Target, a bacterial endonuclease (possibly a single domain of it): MHTVYVLRSLKVKKSYVGMSIDLERRLKEHNSGKNLYTSRYLPWEIIYVEQYESKEEAVKREKFLKTSSGRRFLKKVFSKMSS

Starting minibinder: QLLPYPLAPMMVDGVKIPIPRPSDGMEVEPFRRALEAAKAARARRPSPYLDKMIRALEVMIEVLEEEKAEQ

A model of the two together, with the target as the first chain:
Amino acid sequence: MHTVYVLRSLKVKKSYVGMSIDLERRLKEHNSGKNLYTSRYLPWEIIYVEQYESKEEAVKREKFLKTSSGRRFLKKVFSKMSS
Amino acid sequence: QLLPYPLAPMMVDGVKIPIPRPSDGMEVEPFRRALEAAKAARARRPSPYLDKMIRALEVMIEVLEEEKAEQ
Repeated sequence: MHTVYVLRSLKVKKSYVGMSIDLERRLKEHNSGKNLYTSRYLPWEIIYVEQYESKEEAVKREKFLKTSSGRRFLKKVFSKMSS
Repeated sequence: QLLPYPLAPMMVDGVKIPIPRPSDGMEVEPFRRALEAAKAARARRPSPYLDKMIRALEVMIEVLEEEKAEQ
């Protein structure tokens, strides 16, 4: 299973889109400071996940969520959750 | 914290909660199926994680339906 995930920083107004076959381990790596970008804005929480059996579909979805349309979708979801 | 925790695929009391898997874009139906599964799991064993998952799924469905209506 390939997981496309979105993190939100608890420190600053930043988000991160990634993909992993082991989300639990990857989140621990992010919060331990192993990734250059995400280490700057620790700590992180997972706010969105999608799973795919096909790596090709997961890559396509990750790419979509990094686009302006994908970010608009996420922004609307997060706005409704925060209000 | 203002945003819900998204679920990871997990076994809750022996039941696997499905994660929506829309192909190409913003299909609503996978999220509806995931919502029904989460509600069924909550009815079987209430959980704060399931409450958050259900709320998140409801919000995502609302956003997807709003996007379709605007097209």

All structures and effects on binding described here are computed by a predictive model, not measured in a laboratory.

## Mutant 1: M26Y + V59S

Under M26Y + V59S, predicted affinity goes down relative to the template, the best design so far and at this point the starting binder. A binder loop gains an aromatic ring, and helix 2 trades a hydrophobic side chain for a small polar one. Neither design can be placed reliably on the target, so contacts cannot explain the loss.

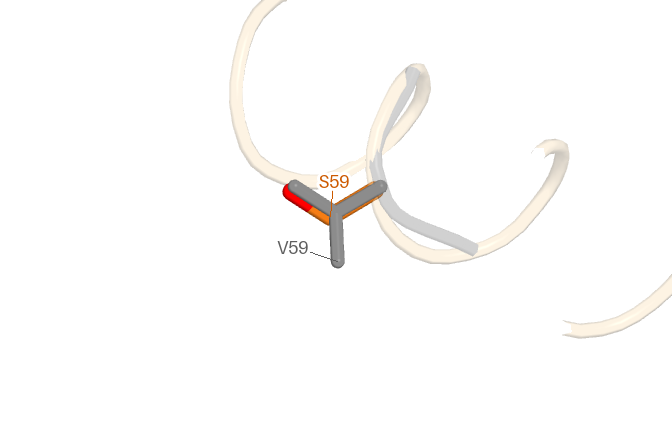
V59S, with the old side chain gray and the new one orange; target residues, blue in these close-ups, are here too distant to draw. Throughout, dashed lines are the polar contacts of just the one model drawn; the text goes by what most predictions agree on, which may be fewer bonds.

## Mutant 2: Q1R + L2I + D24H

Our model suggests that Q1R + L2I + D24H has little effect on recognition of the target. At the binder's N-terminus, R1 grazes target E45 and I47, and I2 rests against target I46, while H24, in another loop, finds no lasting partner. These contacts bring no clear advantage, and the template stays.

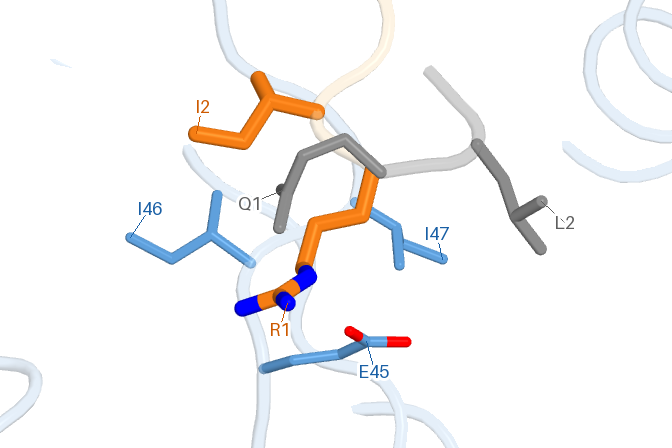
Q1R + L2I beside target E45, I46 and I47.

## Mutant 3: R21H + M26F + E66N

Carrying R21H + M26F + E66N, the binder is predicted to bind worse than the template. Two flexible loop side chains become rings, and helix 2 loses a negative charge. The binding mode is uncertain before and after, leaving the cause open, and the swaps are dropped.

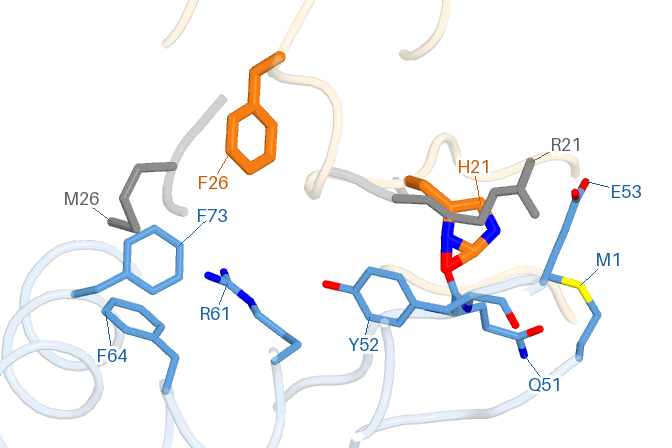
R21H + M26F with target residues including Y52, R61, F64 and F73.

## Mutant 4: L2G + V59R

Assessed for binding, the L2G + V59R mutant is expected to hold the target less strongly than the template does. The binder loses a hydrophobic side chain near its N-terminus and gains a long, charged one on helix 2. With no dependable picture of either complex, the loss cannot be traced to a contact.

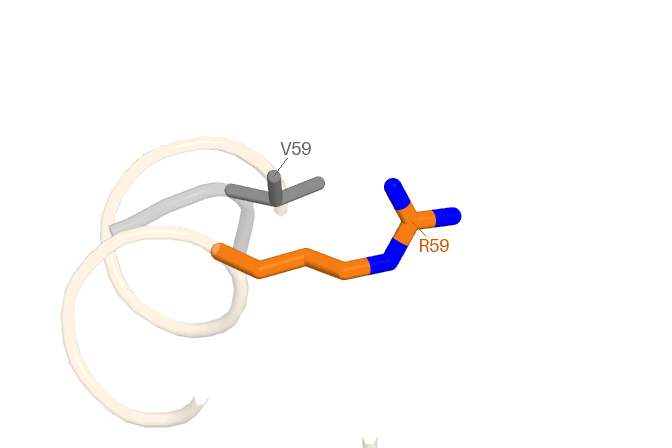
V59R, with no target residue near enough to draw.

## Mutant 5: L3M + E62D

The computed verdict on L3M + E62D is essentially unchanged binding. Both swaps are conservative: binder loop position 3 stays hydrophobic, and position 62 on helix 2 keeps its charge on a shorter side chain. How the binder docks remains unresolved, and the starting design is still the template.

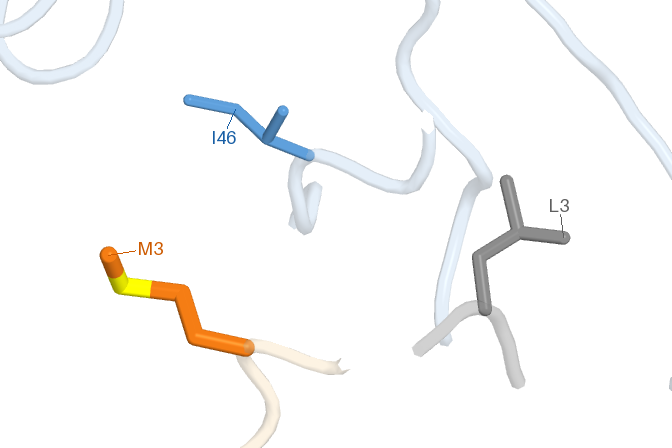
L3M beside target I46.

## Mutant 6: R21V + P22R

Under R21V + P22R, predicted affinity rises sharply, and the binder takes a defined position. In its loop, V21 lies against target M1, Q51, Y52 and E53. Binder R22 forms a salt bridge with target E50, packs against and hydrogen-bonds to Y52, and pairs its backbone with those of Q51 and E53.

These interactions apparently outweigh any repulsion from nearby target R61, although neither swap can be credited alone. This mutant becomes the template.

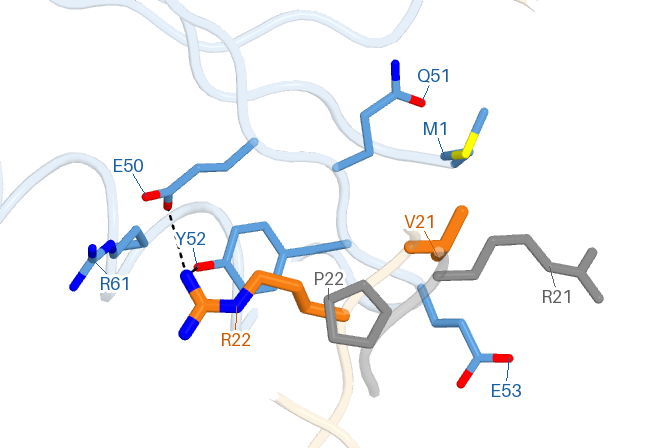
R21V + P22R among target M1, E50, Q51, Y52, E53 and R61.

## Mutant 7: L2Y + I19T + V21E

Our model suggests that L2Y + I19T + V21E severely hinders recognition. In the template, binder L2 lies along target E45, I46 and I47, I19 on strand 2 touches target Q51, and V21 sits near target E53. The mutant has no reliable placement. Making all three side chains more polar may spoil their packing, and target E53 may repel binder E21. The swaps are discarded.

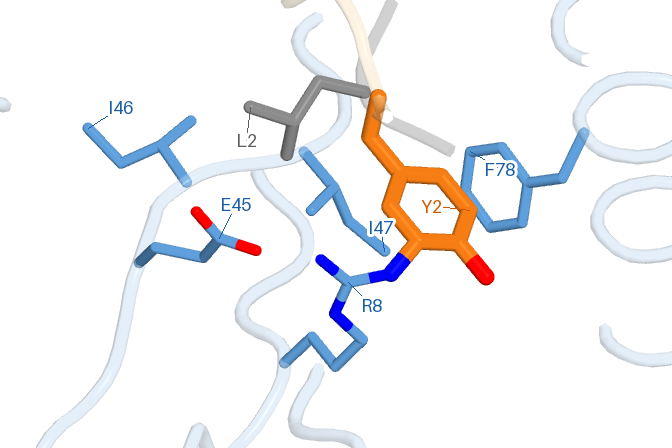
L2Y with target R8, E45, I46, I47 and F78.

## Mutant 8: P9Y + R22P + A37L

Carrying P9Y + R22P + A37L, the binder is predicted to bind better than the template, and it shifts on the target. On binder strand 1, Y9 packs against target V49 and hydrogen-bonds to it backbone to backbone, where P9 had no stable contact. Binder M11 pairs likewise with target I47, while A8 meets target Y48 and M10 meets target M81. Binder L2 gives up target I47, and L3 leaves target Y48 and M81.

The restored binder P22 trades the arginine's contacts for packing against target Y48 and F73 and a backbone hydrogen bond to R61. Binder L37, on helix 1, stays out of the interface. Proline lacks a backbone NH, so replacing it at position 9 plausibly helps the strands pair, though that swap is not isolated. All three enter the template.

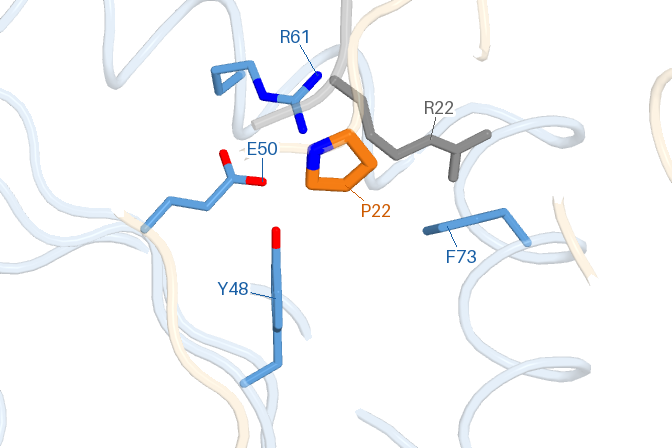
R22P with target Y48, E50, R61 and F73.

## Mutant 9: M11L

When its binding is modelled, the M11L mutant holds the target about as strongly as the template does. On binder strand 1, leucine keeps the backbone hydrogen bond and packing with target I47 but loses methionine's contact with I46. That contact seems dispensable while the backbones stay paired. The template retains M11.

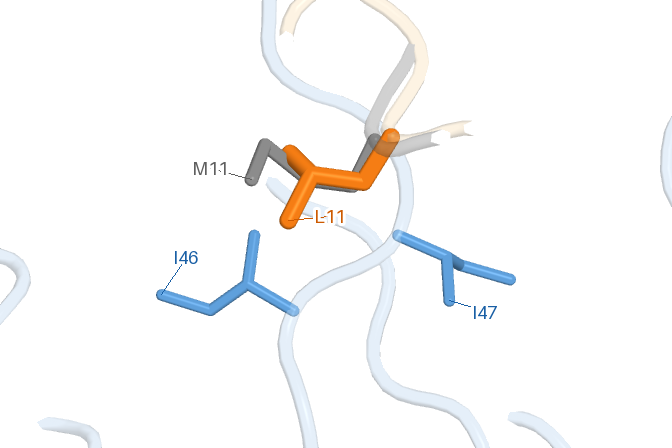
M11L beside target I46 and I47.

## Mutant 10: A8Y + M26E

The predicted verdict on A8Y + M26E is greatly reduced binding. On binder strand 1, Y8 lies against target E50, whereas alanine touched Y48. In the loop, E26 loses methionine's contact with target F73. Binder P22 also lets go of target R61 and F73, and binder D24 loses its salt bridge to R61.

A carboxylate is a poor partner for an aromatic face, and tyrosine may be too bulky for alanine's place. Either could explain the loss, and neither is kept.

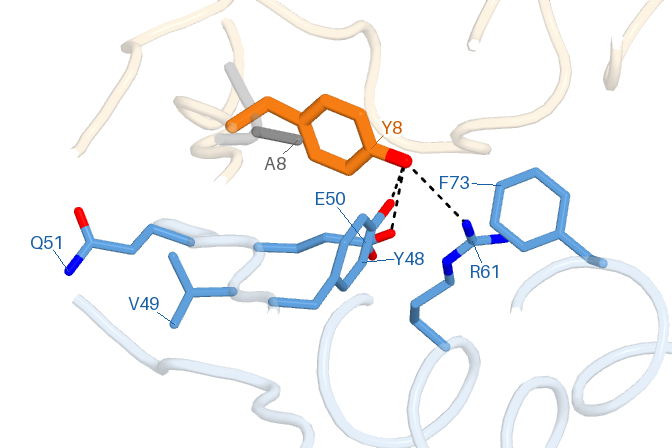
A8Y with target Y48, V49, E50, Q51, R61 and F73.

## Mutant 11: P22L

Under P22L, predicted affinity holds steady. Leucine in this binder loop preserves the backbone hydrogen bond to target R61 and the contact with F73, while exchanging target Y48 for F64. One aromatic partner appears to serve about as well as the other, and the template keeps its proline.

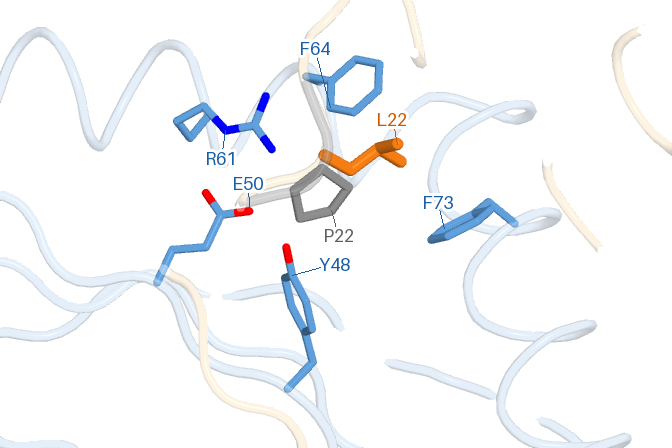
P22L among target Y48, E50, R61, F64 and F73.

## Mutant 12: M10V + P22W + V63A

Our model suggests that M10V + P22W + V63A strongly impairs recognition. On binder strand 1, V10 touches target Y48 instead of F78 and M81. Binder W22 only brushes target Y52, forfeiting proline's contacts, and A63 on helix 2 keeps target F73, K76 and V77 but falls short of K80.

Binder D24 loses its salt bridge to target R61, although binder E66 gains contact with target K76. Shrinking two hydrophobic side chains while enlarging another probably spoils the fit, but their shares cannot be separated. The template stands.

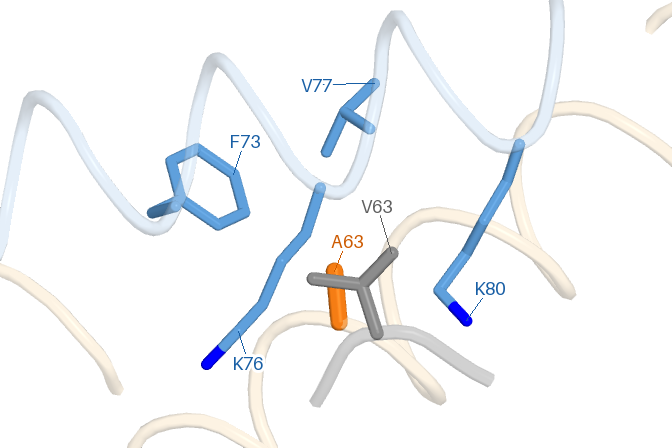
V63A facing target F73, K76, V77 and K80.

## Mutant 13: R55F

Carrying R55F, the binder is expected to bind far worse than the template. On helix 2, phenylalanine still lies against target M81 but cannot donate arginine's hydrogen bond to the backbone of target K80. Elsewhere, binder A8, V12 and P22 lose contacts with target Y48, M81 and R61 respectively, while binder E66 gains target K76. This lone swap suggests that hydrophobic packing cannot replace arginine's polar reach, and R55 stays.

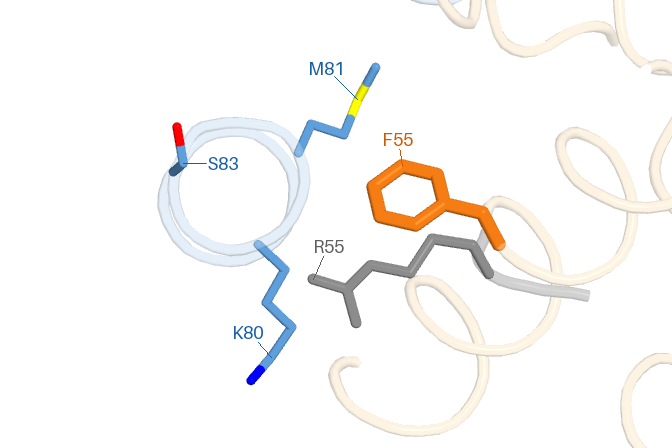
R55F beside target K80, M81 and S83.

## Mutant 14: S23P

Assessed for binding, the S23P mutant is predicted to be weaker than the template. Binder S23 only skims target R61, and proline there makes no lasting contact, while its neighbor P22 loses target F73. Consecutive prolines may stiffen the loop into a less suitable shape. The swap is dropped.

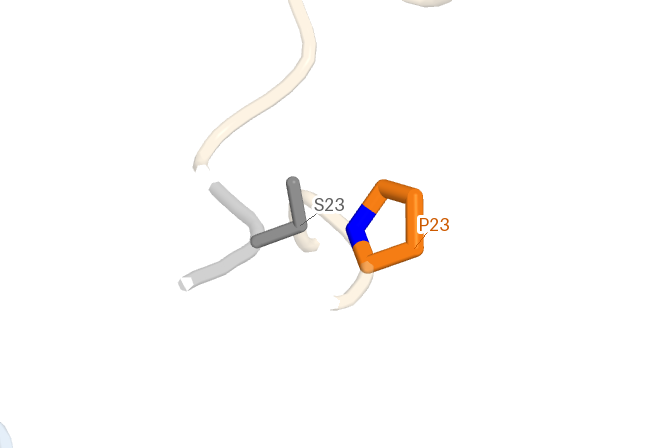
S23P, with no target residue close enough to show.

## Mutant 15: V59L + E62D + V63Y

The computed verdict on V59L + E62D + V63Y is much weaker binding. All three lie on binder helix 2. L59 retains target K80 but loses V77 and M81, the shorter D62 gives up the salt bridge to target K80 and merely grazes K76, and Y63 retains target F73 and K76 but loses V77 and K80.

Binder M26 and L64 also leave target F73, and binder D24 no longer bridges to target R61. The larger side chains may prop the helices apart where valines fit closely. None is adopted.

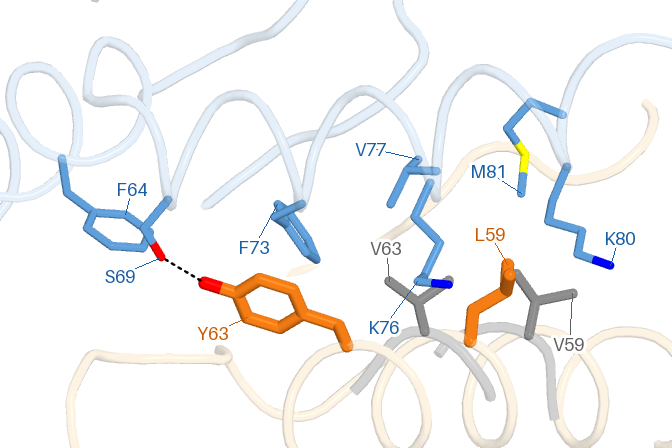
V59L + V63Y with target residues including F73, K76, V77, K80 and M81.

## Mutant 16: P22L + P46K

Under P22L + P46K, modelled affinity stays about level. Binder L22 again lies against target F64 and F73 and keeps the backbone hydrogen bond to R61. Binder loop position 46 has no persistent target partner as proline or lysine, which probably explains why the added charge matters little. The template is unchanged.

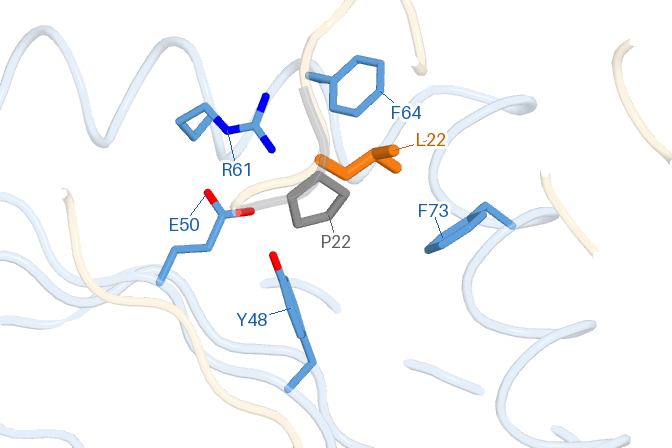
P22L beside target Y48, E50, R61, F64 and F73.

## Mutant 17: V21R

Our model suggests that V21R greatly enhances recognition. In the binder loop, valine only skims target E50, Y52 and R61, whereas arginine packs along E50 and Y52 and hydrogen-bonds to the backbone of Q51. Binder P22 exchanges target R61 and F73 for E50, binder D24 gains a salt bridge with target K60, and binder A8 leaves target Y48.

In this binding mode, arginine's length and polar tip appear to span a gap that valine cannot. The swap, which restores the starting residue, enters the template.

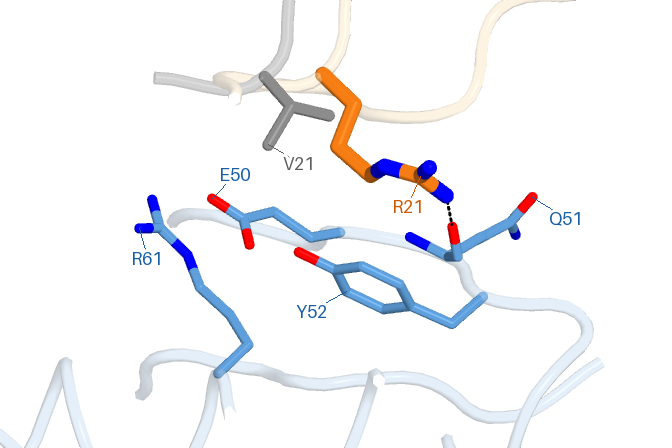
V21R with target E50, Q51, Y52 and R61.

## Mutant 18: I19V + V63S

Carrying I19V + V63S, the binder is predicted to bind less well than the template. Position 19 on strand 2 just brushes target Y48 either way. On helix 2, S63 keeps target F73, K76 and V77 and hydrogen-bonds to the V77 backbone, but loses K80.

Binder E62 and E66 lose salt bridges to target K80 and K76 respectively, and binder E67 no longer packs against K76. New contacts from binder Y5 to target Q51, and from binder M26 to target F64 and F73, apparently do not compensate. Serine is the likelier cause, though it is not tested alone, and neither swap is kept.

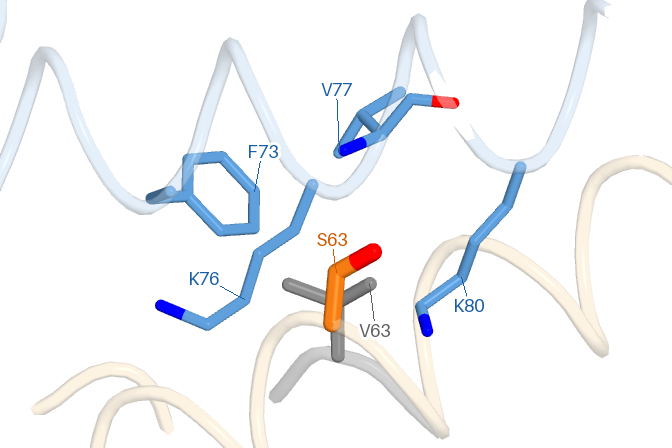
V63S facing target F73, K76, V77 and K80.

## What the target asks of a binder

The best design overall is mutant 17: QLLPYPLAYMMVDGVKIPIPRPSDGMEVEPFRRALELAKAARARRPSPYLDKMIRALEVMIEVLEEEKAEQ

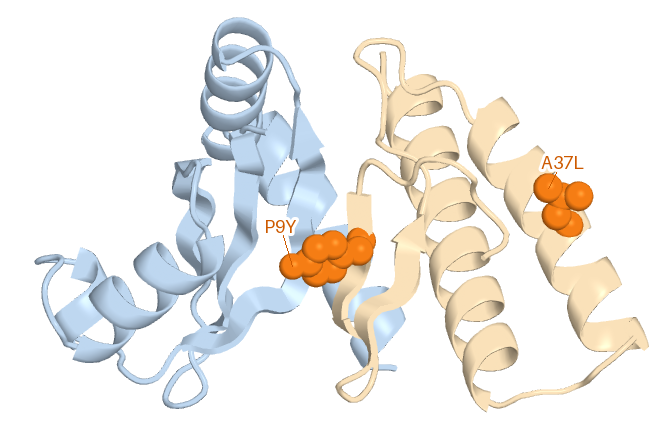
The whole final complex, with the target pale blue, the binder pale orange and side chains that differ from the start as orange spheres.

This design has a confidently modelled interface and is predicted to bind far better than the starting binder. Because positions 21 and 22 revert, its only net swaps are P9Y + A37L, of which only Y9 touches the target.

The predictions favor a binder strand that pairs with the target's, joining the backbones of binder L7, Y9 and M11 to target Q51, V49 and I47. Methionine or leucine serves at position 11, while the long hydrophobic M10 reaches target V77, F78 and M81. In the binder loop, they favor arginine at 21 against target E50 and Y52, with the acidic D24 near target K60. Proline and leucine fare alike at 22, at least beside V21.

On helix 2, the favored pattern is arginine at 55 and compact valines at 59 and 63, which with M60 and L64 cover target F73, V77 and M81. Around them, binder glutamates 62, 66, 67 and 70 meet the positive charges of target R72, K76 and K80.

The predictions argue most directly against phenylalanine at binder position 55, proline at 23 and, once the strands pair, valine at 21. On the weaker evidence of combined swaps, they also discourage proline at 9, bulk at 8, a short side chain at 10, tryptophan at 22, negative charge at 21 or 26, and larger, smaller or polar replacements for the valines at 59 and 63.